Designing a nanobody against a bacterial plasmid stabilization protein

The target is a bacterial plasmid stabilization protein with this sequence: MPKRIRIAAEAEEELRSAIAWYNERRPKLGDELYAEAVDALDRLRETPVGAVPAHGSTAVPAPGSTAKDPVWRVFLKRFPYSVVYMVKGEEIQVIAFAHFKRRPGYWRK

The starting nanobody, numbered sequentially along its chain, is: QVQLQESGGGLVQPGGSLRLSCAASGSDYFFDKMGWYRQAPGKQRELVAAINIFRFTDYADSVKGRFTISRDNAKNTVYLQMNSLKPEDTAVYYCTASVLSLKREYWGQGTQVTVSS

Predicted starting complex, target first:
């Protein structure tokens, strides 16, 4: 079964704000960010949990990850953001769309 | 093998309300946009409302303030709350869902909404 995706309200707002910020800088640039974010979420559903990461878009442990409560992240290709998520059963819980300059682990507090 | 299953249509009096639901199944795709179109007899199919994964919404001018679209991303389900219904809202309502990465759009079979008699 494909994993379901749940996006925390804070993560939704982070991406919404980022999209608006890029659209202010150049028309439709935020739309490109949106498309990359959607592609990343789609790939998260297809990536087997616990498998050795394949080339390309690779999930790695995020700051604040523990063996008991693993937290993962994948990086966007063209934008300085990562998608930070947890896996709970058949559900992927996106907890942040984190800009590279944000304090590592801020999503835990 | 994507299947869109619509429910909630029917007959209602002017000024009444209906809530349409549409669940997407049969795929592991992430639907970035979901929405509703309608087609009345003798008219072209028109957008009613759309909502993306971040809950940005788009509404036809004729339904703004009366209809509310929402979605549950975990269930791949979109809802249309239709209030203050008018005879001109009578139409077949079609659920849609899209996968941006595949450039594909899926359509339900439609559900009849009839306002008044």
């Amino acid at each position: 079964m494909p994993k379901r995706i749940r996006i925390a309200a804070e993560a939704e707002e982070e991406l919404r704000s980022a999209i608006a910020w890029y659209n202010e800088r150049r028309p439709k640039l935020g739309d490109e960010l949106y498309a990359e974010a959607v592609d990343a979420l789609d790939r998260l559903r297809e990536t087997p949990v616990g498998a050795v990461p394949a080339h390309g878009s690779t999930a790695v442990p995020a700051p604040g990850s523990t063996a008991k409560d693993p937290v993962w992240r994948v990086f966007l290709k063209r934008f300085p953001y990562s998608v930070v998520y947890m896996v709970k059963g058949e559900e992927i819980q996106v907890i942040a769309f984190a800009h590279f300059k944000r304090r590592p682990g801020y999503w835990r507090k | 093998q994507v299947q869109l299953q619509e429910s909630g249509g029917g007959l209602v009096q002017p000024g009444g309300s209906l809530r349409l639901s549409c669940a997407a199944s049969g795929s592991d795709y992430f639907f970035d946009k979901m929405g509703w179109y309608r087609q009345a007899p003798g008219k072209q199919r028109e957008l009613v409302a759309a909502i993306n994964i971040f809950r940005f919404t788009d509404y036809a001018d004729s339904v703004k303030g009366r209809f509310t679209i929402s979605r549950d991303n975990a269930k791949n389900t979109v809802y249309l709350q239709m209030n203050s219904l008018k005879p001109e809202d009578t139409a077949v309502y079609y659920c849609t869902a899209s996968v941006l990465s595949l450039k594909r759009e899926y359509w339900g079979q439609g559900t009849q909404v009839t306002v008044s008699s």

Every structure here, and every verdict on whether binding rises, falls or holds, is computed rather than measured.

Does F30K + F54P, in the binder's CDR1 and CDR2 loops, gain or lose affinity relative to the starting design? It is predicted to lose affinity. Neither design can be placed reliably on the target, so contacts cannot explain the loss. The starting design remains the reference, the best so far, on which each trial builds.

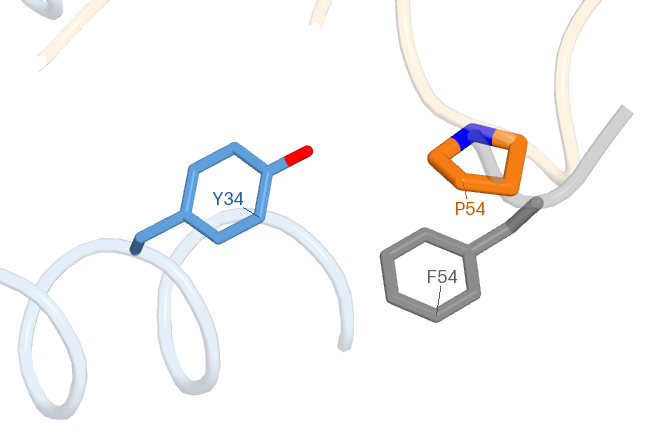
F54P near target Y34, with the old binder laid onto the new pose; close-ups show old side chains in gray, new ones in orange and target residues in blue. Dashes in these pictures mark polar contacts in a single prediction; the text goes by what most predictions agree on, which may be fewer bonds.

Does D28L, in CDR1, damage binding? It does; predicted binding suffers. A charged side chain becomes a greasy one, but the binding position is uncertain both before and after, leaving the cause open. The edit is dropped.

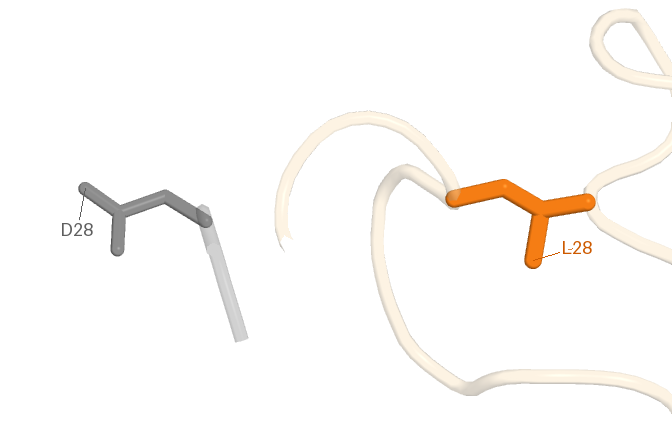
D28L, with the old binder laid onto the new pose and no target residue close enough to draw.

True or false: Y29R + R55P binds less tightly than the reference. False; it is predicted to bind far more tightly. A well-defined complex appears, with binder R29 in CDR1 against target D42 and binder P55 in CDR2 against target E12. Arginine is a plausible neighbor for an acid, and proline may stiffen its loop, but this trial cannot divide the credit. The variant becomes the reference.

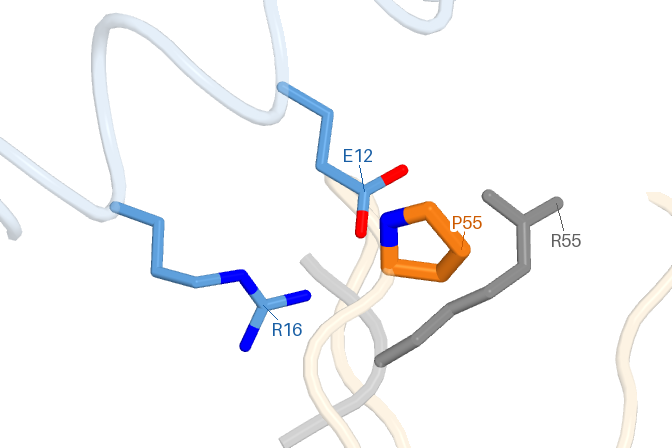
R55P beside target E12 and R16.

Is F54D + P55A worth making? Probably not; binding is predicted to fall sharply. In the reference, binder F54 nestles among target L15, Y34, A37, V38, L41 and F97, while P55 meets E12. The variant has no dependable binding position. Putting a charge into that hydrophobic patch is a likely cause, though losing the proline may contribute.

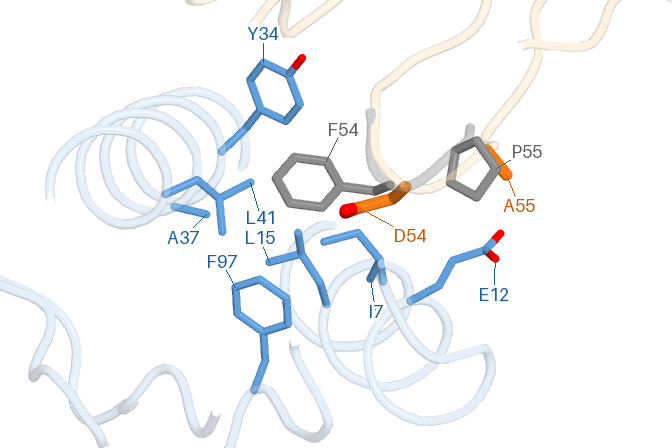
F54D + P55A laid onto the earlier pose, with target I7, E12, L15, Y34, A37, L41 and F97.

Should we expect F56M to boost binding? No, a decline is predicted. Binder F56, in CDR2, lies along a target helix, touching E12, L15, R16 and I19. Methionine keeps all but E12. A broad, rigid ring probably covers this surface better than a flexible chain, and F56 stays.

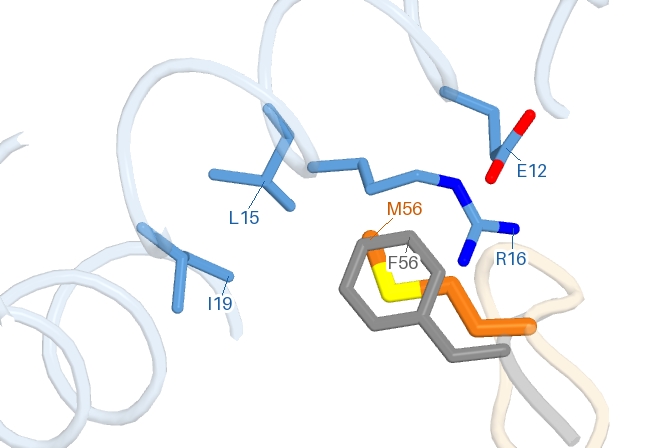
F56M with target E12, L15, R16 and I19.

Does D32E + N52V gain or lose affinity against the reference? The prediction is a large loss. Binder D32, in CDR1, hydrogen-bonds to target Y34 through both backbone and side chain and touches V38, while binder N52, in CDR2, also leans on Y34. The variant cannot be placed with confidence. The longer glutamate may spoil the bonding geometry, or valine may be a poor replacement for a polar residue.

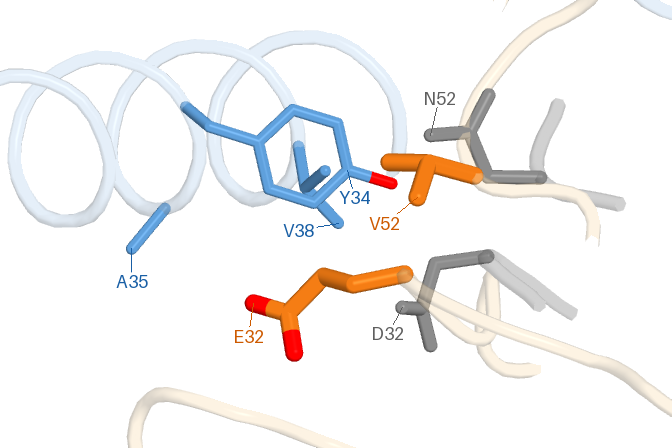
D32E + N52V with target Y34, A35 and V38.

Does F30Y + N52L damage binding? It does; predicted binding suffers badly. Binder F30 normally rests against target I5, L41, D42 and R45, with a backbone hydrogen bond to D42, and N52 touches Y34. Again no reliable complex forms. This failure and the last both put a purely hydrophobic residue at 52, which is suggestive, but tyrosine's added hydroxyl could also be responsible.

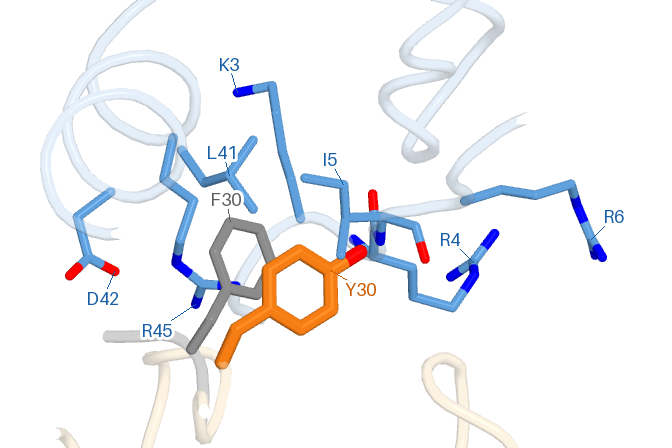
F30Y laid onto the earlier pose, with target residues including I5, L41, D42 and R45.

True or false: R29D + F30L binds less tightly than the reference. False; predicted binding is roughly equal. Binder D29 gives up arginine's contact with target D42 and only grazes R45. Binder L30 still touches D42 and R45 but loses I5, L41 and the backbone hydrogen bond. The thinner contacts do not explain the even result, though it suggests that neither original side chain is indispensable. The reference stands.

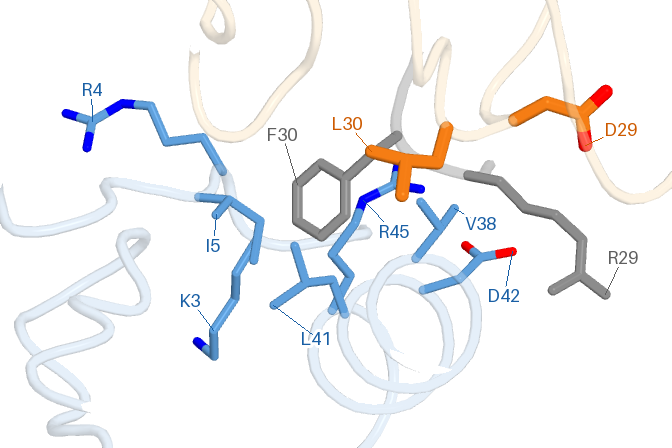
R29D + F30L with target residues including I5, L41, D42 and R45.

Is F54L worth trying? Probably not; binding is predicted to fall. Leucine keeps target L15 and Y34 and adds I19, but loses A37, V38, L41 and F97. The binder shifts too: its I53 gains target Y34 and its A74 gains R6, while its F30 leaves D42 and R45 and its F56 leaves E12. Hydrophobicity alone seems insufficient at 54, where the ring's size and shape may hold the neighboring contacts in place.

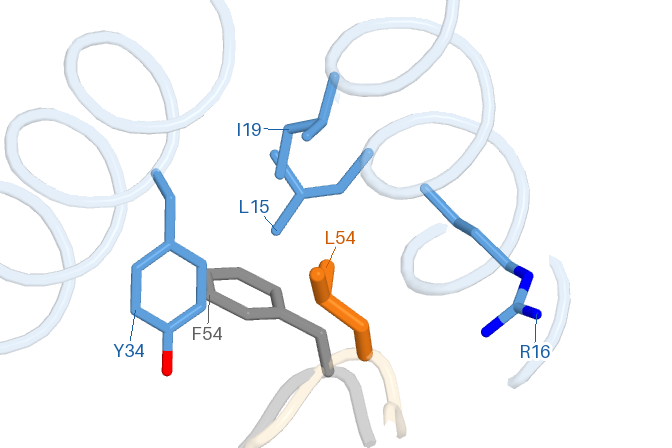
F54L, with the old binder laid onto the new pose, among target L15, R16, I19 and Y34.

Should we expect D32S to boost binding? No, expect a steep decline in predicted binding. With serine replacing the aspartate that bonds to target Y34 and touches V38, the binding position becomes uncertain. This single edit shows that position 32 matters in its own right. Serine can form hydrogen bonds, but probably lacks the reach or charge needed here.

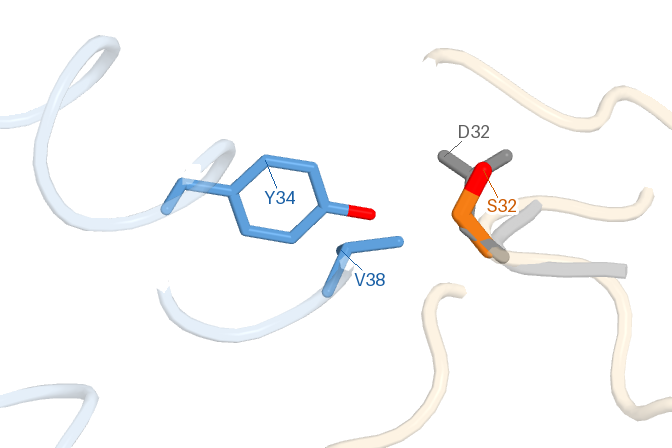
D32S laid onto the earlier pose, with target Y34 and V38.

Does P55D gain or lose affinity relative to the reference? It loses predicted affinity. Aspartate touches target E12 as proline did, but brings a negative charge up against another. Binder F54 also loses target V38, and binder F56 loses E12 and L15. Repulsion plausibly loosens this stretch of CDR2, and the edit is dropped.

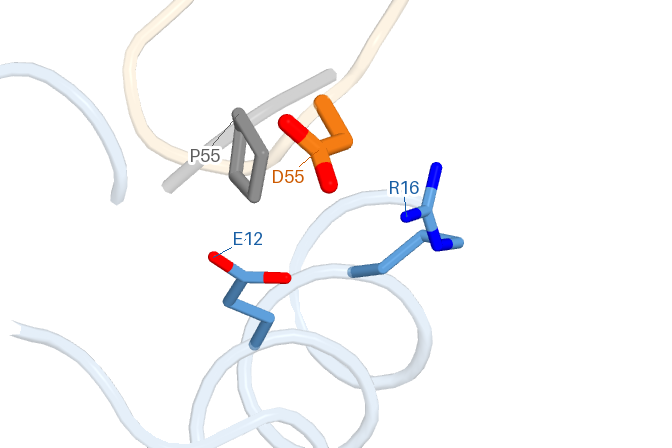
P55D beside target E12 and R16.

Does P55R damage binding? It doesn't; predicted binding improves. Arginine keeps the contact with target E12 and adds a salt bridge to it, although binder F56 no longer touches E12. The order at 55, positive above neutral proline above negative, points to charge pairing. This variant becomes the reference. Since it restores the original R55, it differs from the start only by Y29R, so that edit is sufficient for the large predicted gain over the start.

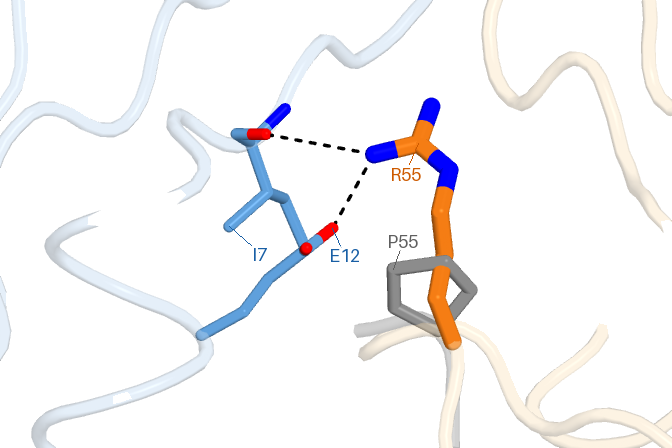
P55R with target I7 and E12.

True or false: N52T binds less tightly than the reference. False; it is predicted to bind more tightly. Threonine touches target Y34 just as asparagine did, and the neighboring binder I53 gains a contact with target I5. A compact residue that stays polar may settle the loop more favorably. That would fit the failures with valine and leucine, though both came with other edits. N52T is carried into the new reference.

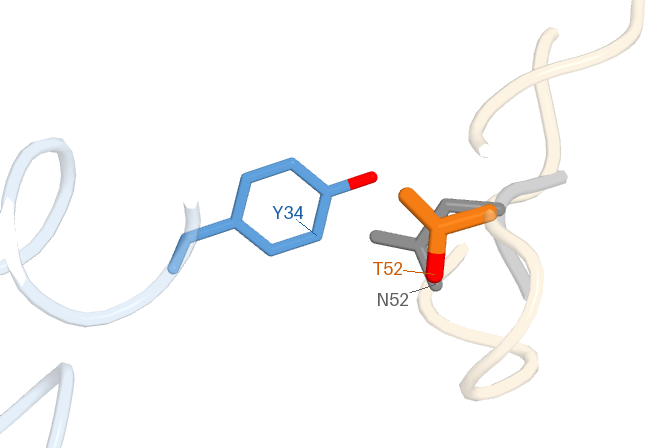
N52T beside target Y34.

Is F30W worth making? Not for binding; no real change is expected. Tryptophan keeps target I5, L41 and R45, extends to P2, K3 and I92, and hydrogen-bonds to the K3 backbone, but gives up D42. Meanwhile binder R29 moves from target D42 to R45, and binder S101 forms a hydrogen bond with D42. The gains and losses appear to cancel, so F30 stays.

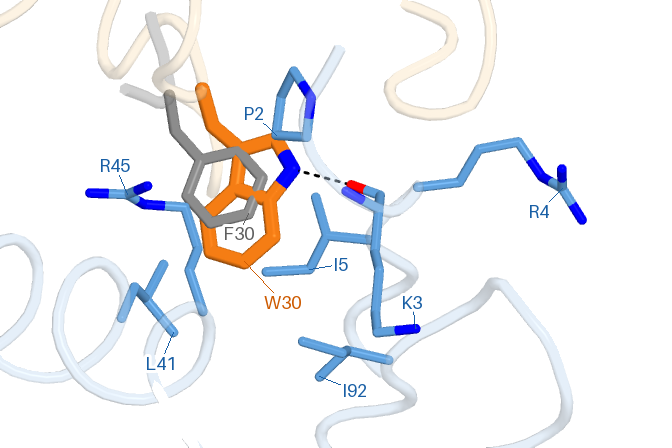
F30W with target P2, K3, R4, I5, L41, R45 and I92.

Should we expect F54V to boost binding? No, a large decline is predicted. In the current reference, binder F54 contacts target I7, L15, Y34, A37 and L41. Valine keeps only L15 and adds a backbone hydrogen bond to R16. Binder F30 loses target D42 and R45, binder I53 trades I5 for Y34, and binder A74 makes a backbone bond with I5. As with leucine, a smaller side chain seems to leave the patch underfilled and let the binder slip.

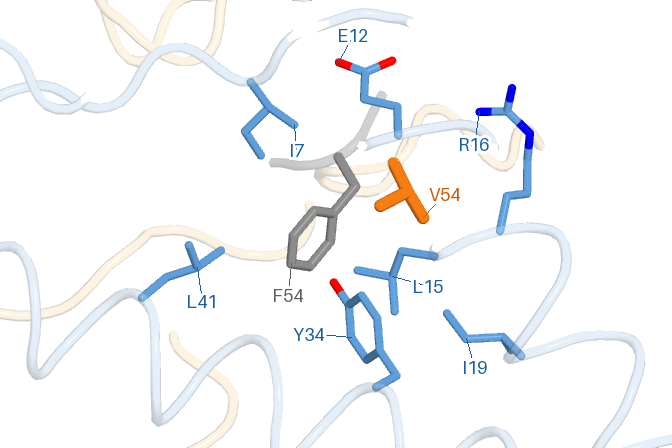
F54V with target I7, E12, L15, R16, I19, Y34 and L41.

Does F30P gain or lose affinity against the reference? It is predicted to lose a great deal. Proline retains only target I5, losing L41, D42, R45 and the backbone hydrogen bond, and binder L100 in CDR3 loses target Y34. The tolerated leucine and tryptophan variants also lacked that bond, so proline's short reach or its constraint on the loop is the likelier explanation.

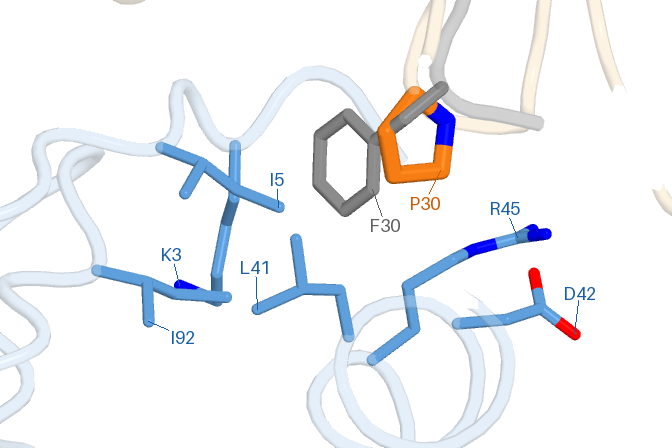
F30P with target K3, I5, L41, D42, R45 and I92.

Does F54N + F56L damage binding? It does, and the predicted damage is severe. The binder gives up both the ring in the hydrophobic patch and the ring lying on target L15, R16 and I19, and can no longer be placed reliably. The edits cannot be separated, but the result agrees with the single replacements at each position.

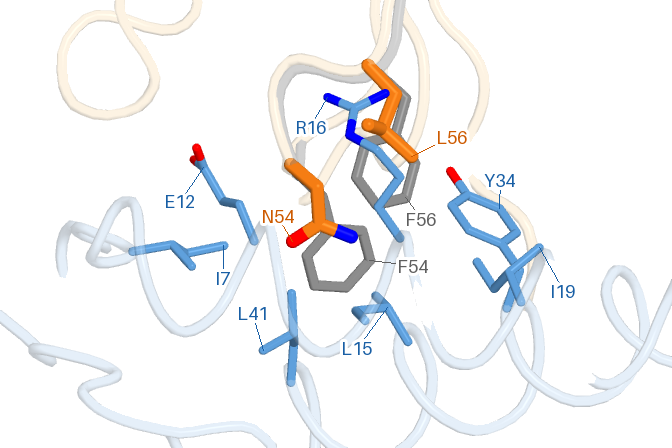
F54N + F56L laid onto the earlier pose, with target I7, E12, L15, R16, I19, Y34 and L41.

True or false: R29H binds less tightly than the reference. False; predicted binding is about equal. Histidine keeps the contact with target D42 and adds a hydrogen bond to it, without a net benefit, so R29 stays. Since histidine and, alongside F30L, aspartate are both tolerated, the gain from Y29R may owe more to removing tyrosine than to adding a positive charge.

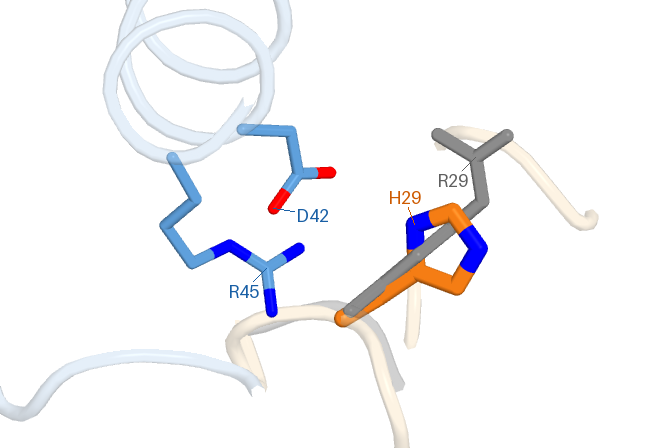
R29H with target D42 and R45.

The best design overall is the starting nanobody with Y29R + N52T. It has a confidently modelled interface and is predicted to bind far better than the start. Its sequence is: QVQLQESGGGLVQPGGSLRLSCAASGSDRFFDKMGWYRQAPGKQRELVAAITIFRFTDYADSVKGRFTISRDNAKNTVYLQMNSLKPEDTAVYYCTASVLSLKREYWGQGTQVTVSS

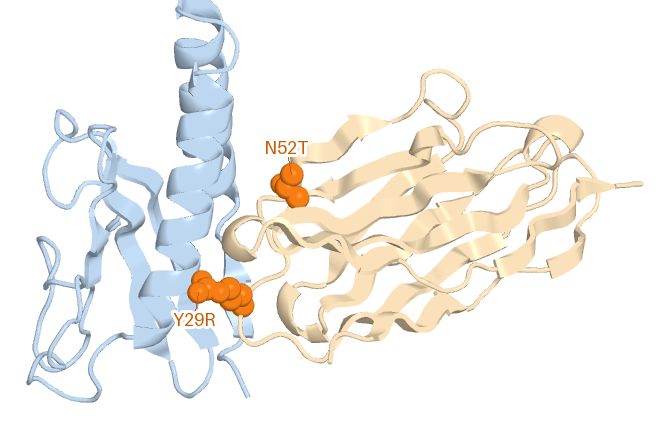
The final complex, with the target in pale blue, the binder in pale orange and the side chains that differ from the start as orange spheres.

What does this target want from a binder? The predictions favor two phenylalanines in CDR2: F54 filling the hydrophobic patch of target I7, L15, Y34, A37 and L41, and F56 covering target L15, R16 and I19. Between them they favor arginine at 55, paired with target E12. Around target Y34, they favor a hydrogen-bonding aspartate at binder position 32 and a compact, polar threonine at 52.

CDR1 has more latitude near target D42 and R45. Position 30 suits a sizeable hydrophobic side chain, with phenylalanine and tryptophan predicted to do equally well, and position 29 accepts arginine or histidine. The modelled interface also includes binder I53 against target I5 and L41, and binder L100 against target Y34, A35 and V38, though neither was varied.

The predictions argue against smaller side chains at 54, methionine at 56, an acid at 55, serine at 32, proline at 30 and the original tyrosine at 29. Purely hydrophobic residues at 52 are also suspect, though they were tried only in combination.